Target, a DUF4249 family protein from a Cryomorphaceae bacterium: MIKRTYTLIVPLALFATSFYSCKKIDQSPDYPFTITVKTLEDSTRIQNAKVEIYVPPTIGSKVTFVASTDEKGEVSFEYDKDAVFNVRATRGSSQANSTPTYIGCTYVRLEPNKHVYQTVYIRPYDPEAPGCTL

Starting nanobody: EVQLVESGGGLVQPGGSLRLSCAASDYLSNFLAMGWYRQAPGKGREFVAAIYLGDLTYYADSVKGRFTISRDNSKNTVYLQMNSLRAEDTAVYYCAAILKSQLFGTYWGQGTQVTVSS

The site comprised target strands bearing Val84, Asn86, Tyr107 and Arg109, flanked by loops around Pro57 and Gly131. The nanobody initially met it with all three CDRs and two framework residues. Each chain is numbered sequentially, without an antibody numbering scheme. All structures and binding outcomes were computed rather than measured.

## Variant 1: G105V

Here G105V lowered predicted binding. The binder's CDR3 Gly105 had grazed target Gly131, whereas valine found no steady partner. The pose shifted, and framework Tyr37 and Phe47 lost contacts with target Leu134, Pro56 and Pro57.

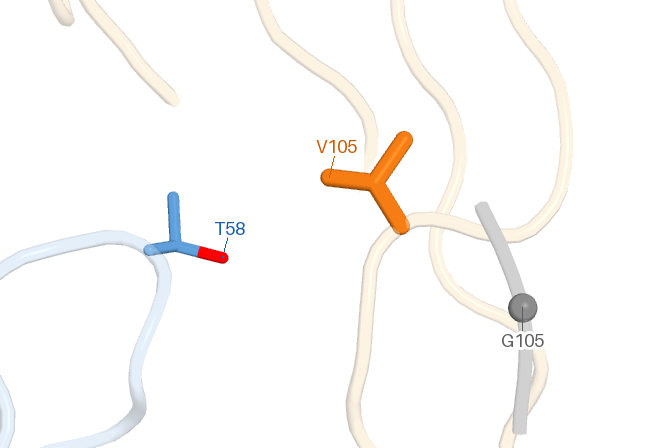
G105V near target Thr58, with the old binder laid onto the new pose (old side chain gray, new orange, target blue). Each close-up shows one of several predicted models, with close polar atoms joined by dashes; a bond that most other predictions lack is treated as absent in the text.

## Variant 2: I98E+G105V

I98E+G105V was judged a probably better binder and became the working design. In CDR3, Ile98 had rested against target Leu134; glutamate instead hydrogen-bonded to target Asn86, while Val105 brushed target Thr133. In the shifted pose, binder Tyr52 lost its own bond to Asn86, but Asp55 gained a salt bridge with target Arg109, and Phe104 reached target Tyr54. Since G105V alone had been unfavorable, the gain probably depended on glutamate.

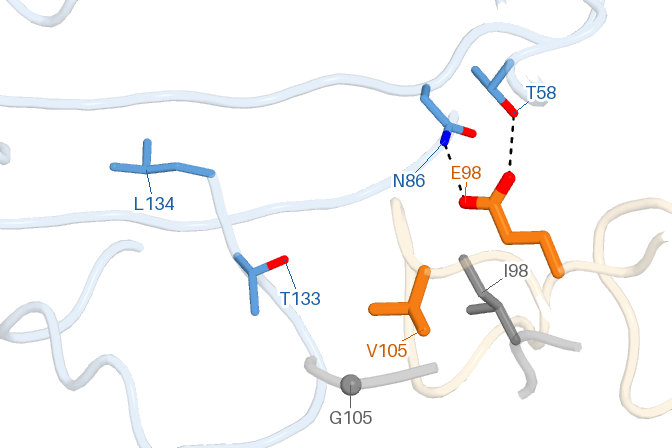
I98E+G105V with target Thr58, Asn86, Thr133 and Leu134.

## Variant 3: Y58K

Y58K appeared strongly unfavorable to predicted binding. The binder's CDR2 Tyr58 had hydrogen-bonded to the backbone of target Asp82. With a flexible, charged lysine replacing the ring, no reliable pose emerged.

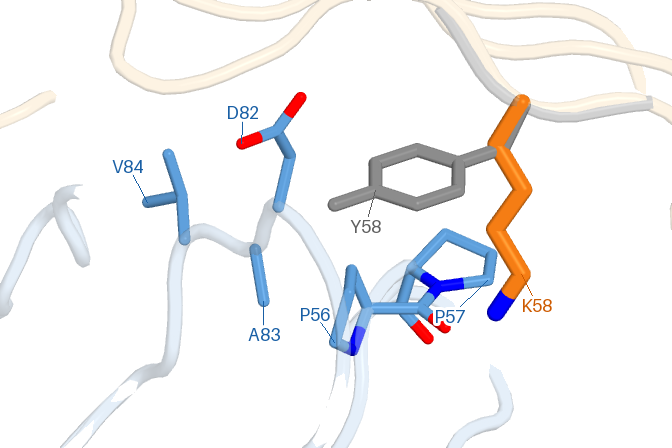
Y58K laid onto the earlier pose, with target Pro56, Pro57 and Asp82 to Val84.

## Variant 4: L56Y

L56Y yielded a much looser predicted binder. Tyrosine touched target Asp82, Ala83 and Val84, as the CDR2 leucine had, but the pose moved. Despite new bonds elsewhere, binder Glu98 lost target Asn86, and Leu103 left target Cys105 and Tyr107. The bulkier ring may have displaced the binder.

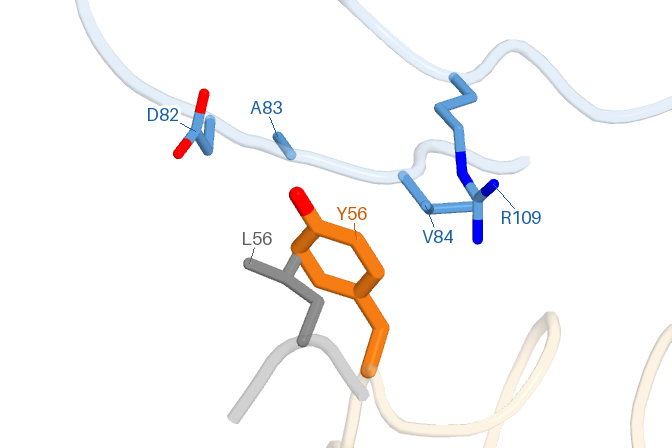
L56Y with target Asp82, Ala83, Val84 and Arg109.

## Variant 5: L56F+E98D

Together, L56F+E98D sharply lowered predicted binding. In a different pose, binder Phe56 kept target Ala83 and Val84 but lost Asp82. The shorter Asp98 bonded to target Tyr107 and the Leu134 backbone instead of Asn86. Either substitution could have been responsible.

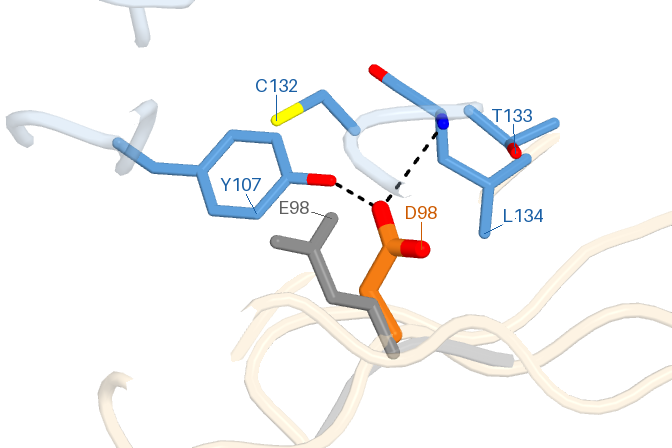
E98D with target Tyr107 and Cys132 to Leu134, the old binder laid onto the new pose.

## Variant 6: Y58V+L103Q

Y58V+L103Q was rated a probably much worse binder, and it could not be placed with confidence. Valine lacked the hydroxyl of binder Tyr58, while polar glutamine replaced a CDR3 leucine lying against target Cys105, Thr106 and Tyr107. Their effects could not be separated.

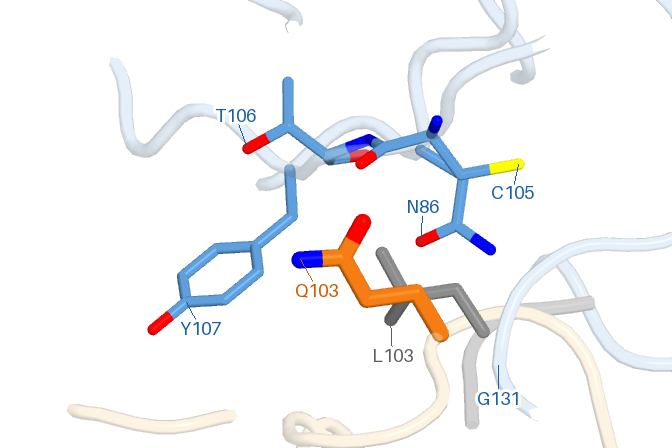
L103Q laid onto the earlier pose, with target Asn86, Cys105 to Tyr107 and Gly131.

## Variant 7: Y58L

In the working design, Y58L seemed highly unfavorable to predicted binding. Leucine could not bond to the target's Asp82 backbone, and the pose became uncertain. Hydrophobicity alone was apparently no substitute for tyrosine.

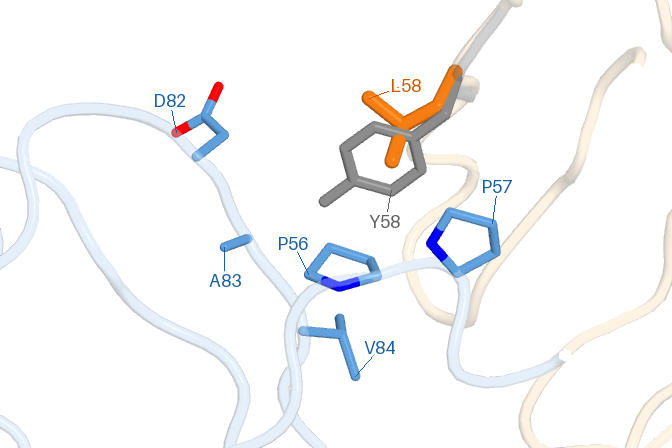
Y58L laid onto the earlier pose, with target Pro56, Pro57 and Asp82 to Val84.

## Variant 8: L32F+L56T

L32F+L56T gave a far looser predicted binder, without a dependable pose. CDR1 Leu32 had contacted target Val84 and Tyr107, and CDR2 Leu56 had covered target Asp82 to Val84. Phenylalanine may have crowded the first patch, or threonine underfilled the second.

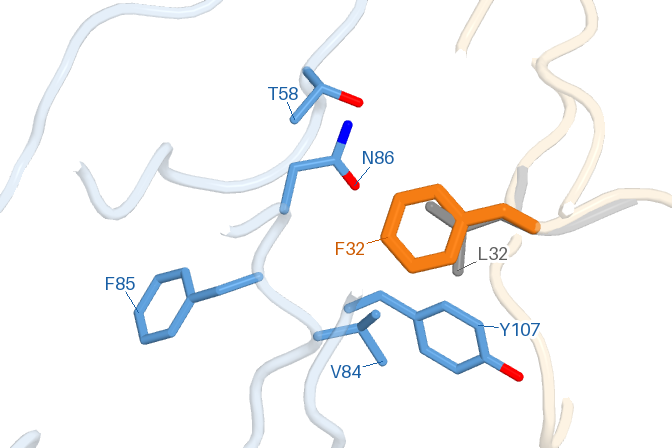
L32F laid onto the earlier pose, with target Thr58, Val84 to Asn86 and Tyr107.

## Variant 9: Y58I+Q102Y

Predicted binding fell steeply with Y58I+Q102Y, and no convincing complex formed. Binder Gln102, in CDR3, had only skimmed target Gly131. Losing Tyr58 could have sufficed, given the earlier variants, so the effect of Tyr102 remained unknown.

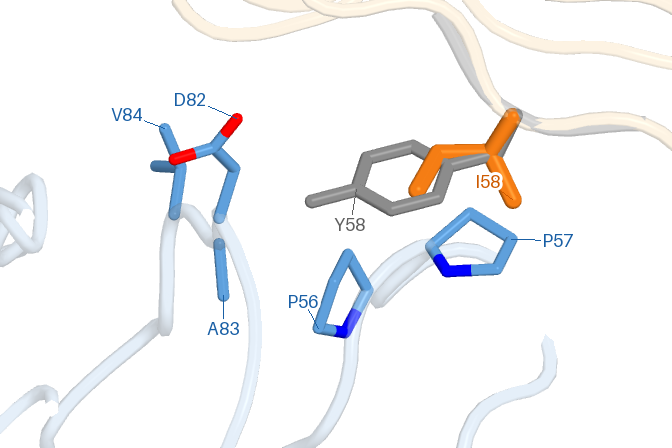
Y58I laid onto the earlier pose, with target Pro56, Pro57 and Asp82 to Val84.

## Variant 10: Q102S

Q102S was assessed as a probably much poorer binder, with an unresolved pose. The glutamine's faint contact with target Gly131 did not explain so large a loss.

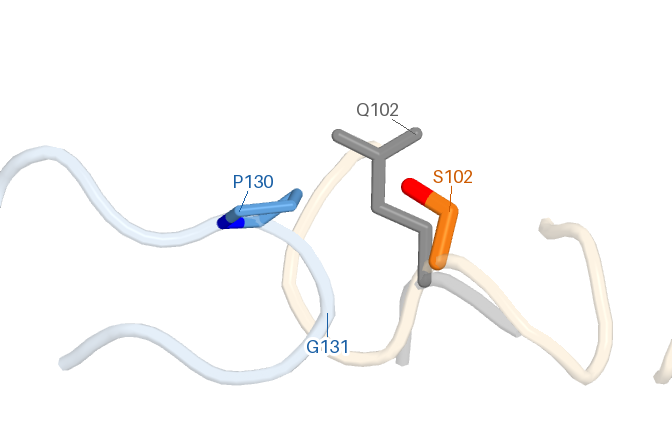
Q102S laid onto the earlier pose, with target Pro130 and Gly131.

## Variant 11: A96I+F104N

A96I+F104N appeared very unfavorable to modelled binding. In CDR3, Ile96 reached target Thr133 and Leu134, where alanine had made no steady contact. However, Phe104 had spanned target Tyr54, Asn86, Val87, Arg88 and Cys105, and asparagine retained only Cys105, bonding to its backbone. The pose shifted and binder Glu98 lost Asn86. Removing the ring was a plausible cause, though not an isolated one.

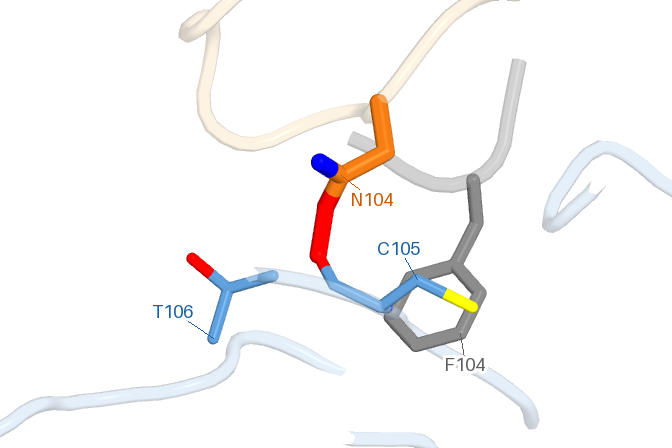
F104N with target Cys105 and Thr106, the old binder laid onto the new pose.

## Variant 12: Y52I

Y52I yielded a tighter predicted binder and was carried forward. The CDR2 isoleucine kept tyrosine's contacts with target Pro56 and Val84 but gave up its hydrogen bond to target Thr58. Binder Ala33 and Ala50 now met target Pro57, and binder Tyr58 met target Val55. The smaller side chain perhaps let this nonpolar loop settle closer.

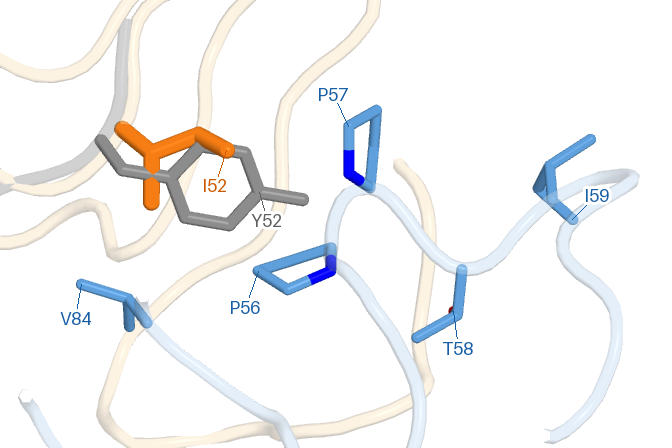
Y52I with target Pro56 to Ile59 and Val84.

## Variant 13: L53I+Y58A

Here L53I+Y58A greatly reduced predicted binding and left no trustworthy pose. CDR2 Leu53 had lain against target Val84, Tyr107 and Arg109, but its replacement could not be judged separately. Binder Tyr58 now rested on target Val55 without the Asp82 bond, suggesting that its ring might matter beyond that bond.

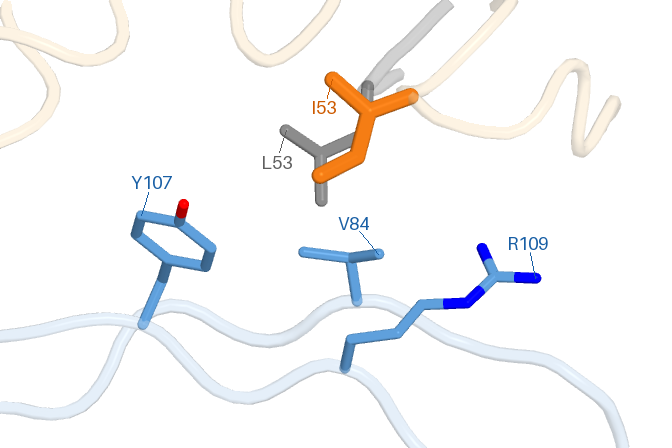
L53I with target Val84, Tyr107 and Arg109.

## Variant 14: E98L

E98L was classed as a probably far worse binder. Leucine touched target Pro57 but could not hydrogen-bond to Asn86. As the pose shifted, binder Leu32 lost target Pro56, and Tyr37 lost target Ile59. Like variant 2, this suggested that glutamate's polar tip helped to position the binder.

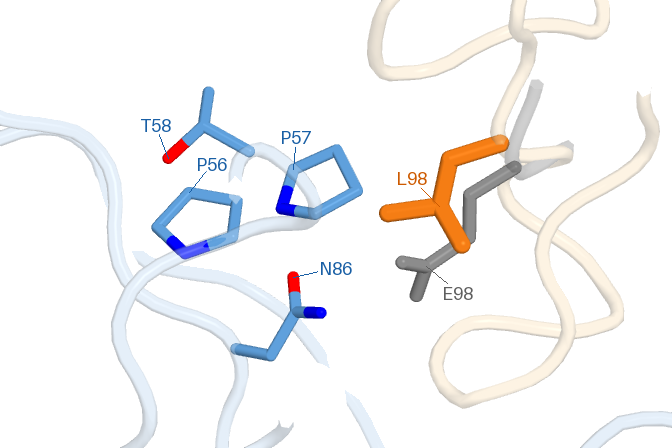
E98L with target Pro56 to Thr58 and Asn86.

## Variant 15: L56F

L56F, placed alone in the working design, seemed unfavorable to predicted binding. Phenylalanine kept target Asp82 and Ala83 but lost Val84 and Arg109, and new contacts between binder Tyr58 and target Pro56 did not compensate. Leucine's branched shape apparently fitted better than a flat ring.

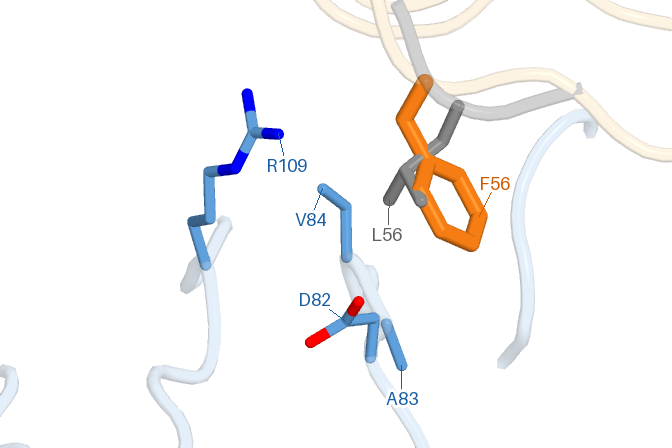
L56F with target Asp82, Ala83, Val84 and Arg109.

## Variant 16: F104Q+V105Q

F104Q+V105Q produced a much looser predicted binder. Binder Gln104 hydrogen-bonded to target Tyr54 and Arg88 but abandoned target Thr58, Asn86, Val87 and Cys105, while Gln105 lost valine's contact with target Gly131. As in variant 11, polar bonds seemed a poor exchange for broad aromatic packing, although the second substitution may have contributed.

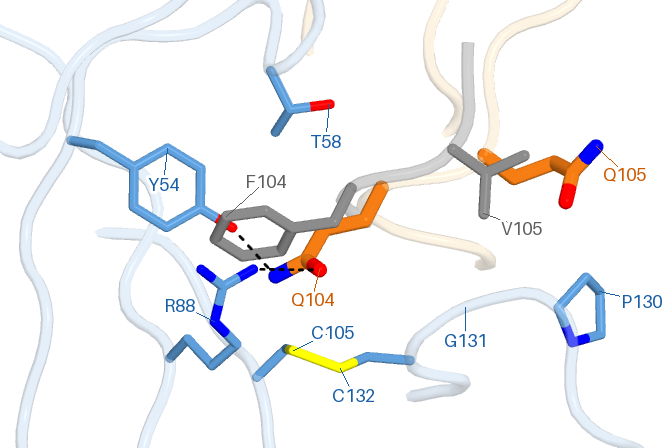
F104Q+V105Q with target Tyr54, Thr58, Arg88, Cys105 and Pro130 to Cys132.

## Variant 17: I52F+L53N

I52F+L53N lowered predicted binding severely. Binder Phe52 still touched target Pro56 and Val84, but Asn53 traded leucine's packing for a backbone hydrogen bond to target Arg109. The pose moved, breaking the Asp55 salt bridge and the contacts of both binder alanines with target Pro57. Renewed bulk at 52, polarity at 53, or both may have been responsible.

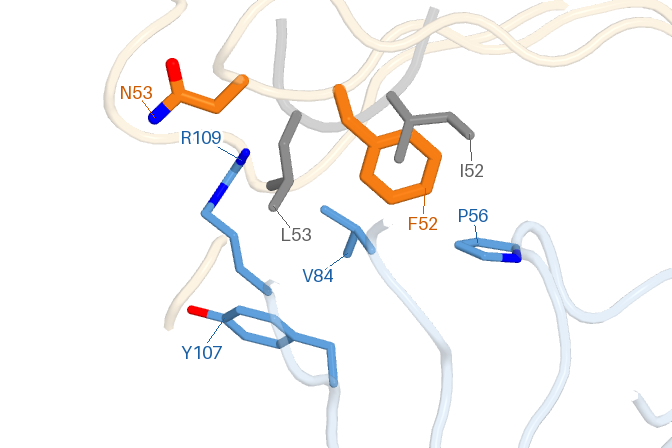
I52F+L53N with target Pro56, Val84, Tyr107 and Arg109.

## The final design

The best design was variant 12, carrying Y52I+I98E+G105V. It had a confidently modelled interface and was predicted to bind far better than the starting nanobody.

Final sequence: EVQLVESGGGLVQPGGSLRLSCAASDYLSNFLAMGWYRQAPGKGREFVAAIILGDLTYYADSVKGRFTISRDNSKNTVYLQMNSLRAEDTAVYYCAAELKSQLFVTYWGQGTQVTVSS

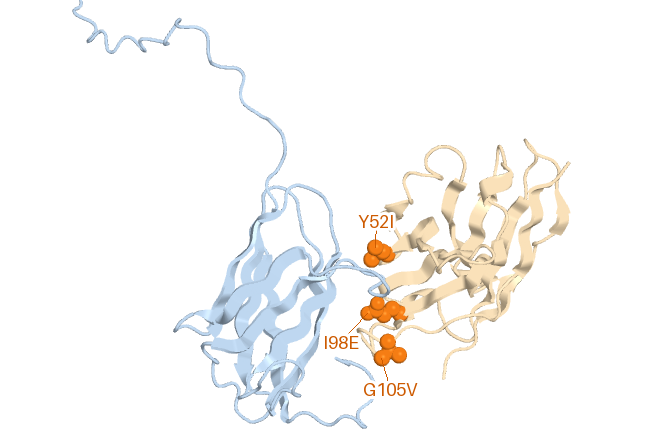
The final complex, with the target pale blue, the binder pale orange and side chains differing from the start as orange spheres.

The predictions favored nonpolar packing with a few well-placed polar links. In CDR2, they preferred compact isoleucine at 52 against target Pro56 and Val84, leucines at 53 and 56 around target Val84 and Arg109, and tyrosine at 58, with Asp55 pairing with Arg109. In CDR3, they favored glutamate at 98 reaching target Asn86, Leu103 along target Cys105 to Tyr107, and an aromatic Phe104 spanning target Tyr54 to Arg88 across the site. Support for Leu53, Leu103 and Phe104 came only from contacts and paired substitutions, and Val105 showed no benefit of its own.

The predictions argued against aromatic rings at binder positions 52 and 56, nonpolar side chains at 98, shortening Gln102 to serine, and every tested replacement of Tyr58. They also gave no support to trading broad hydrophobic contacts for additional hydrogen bonds.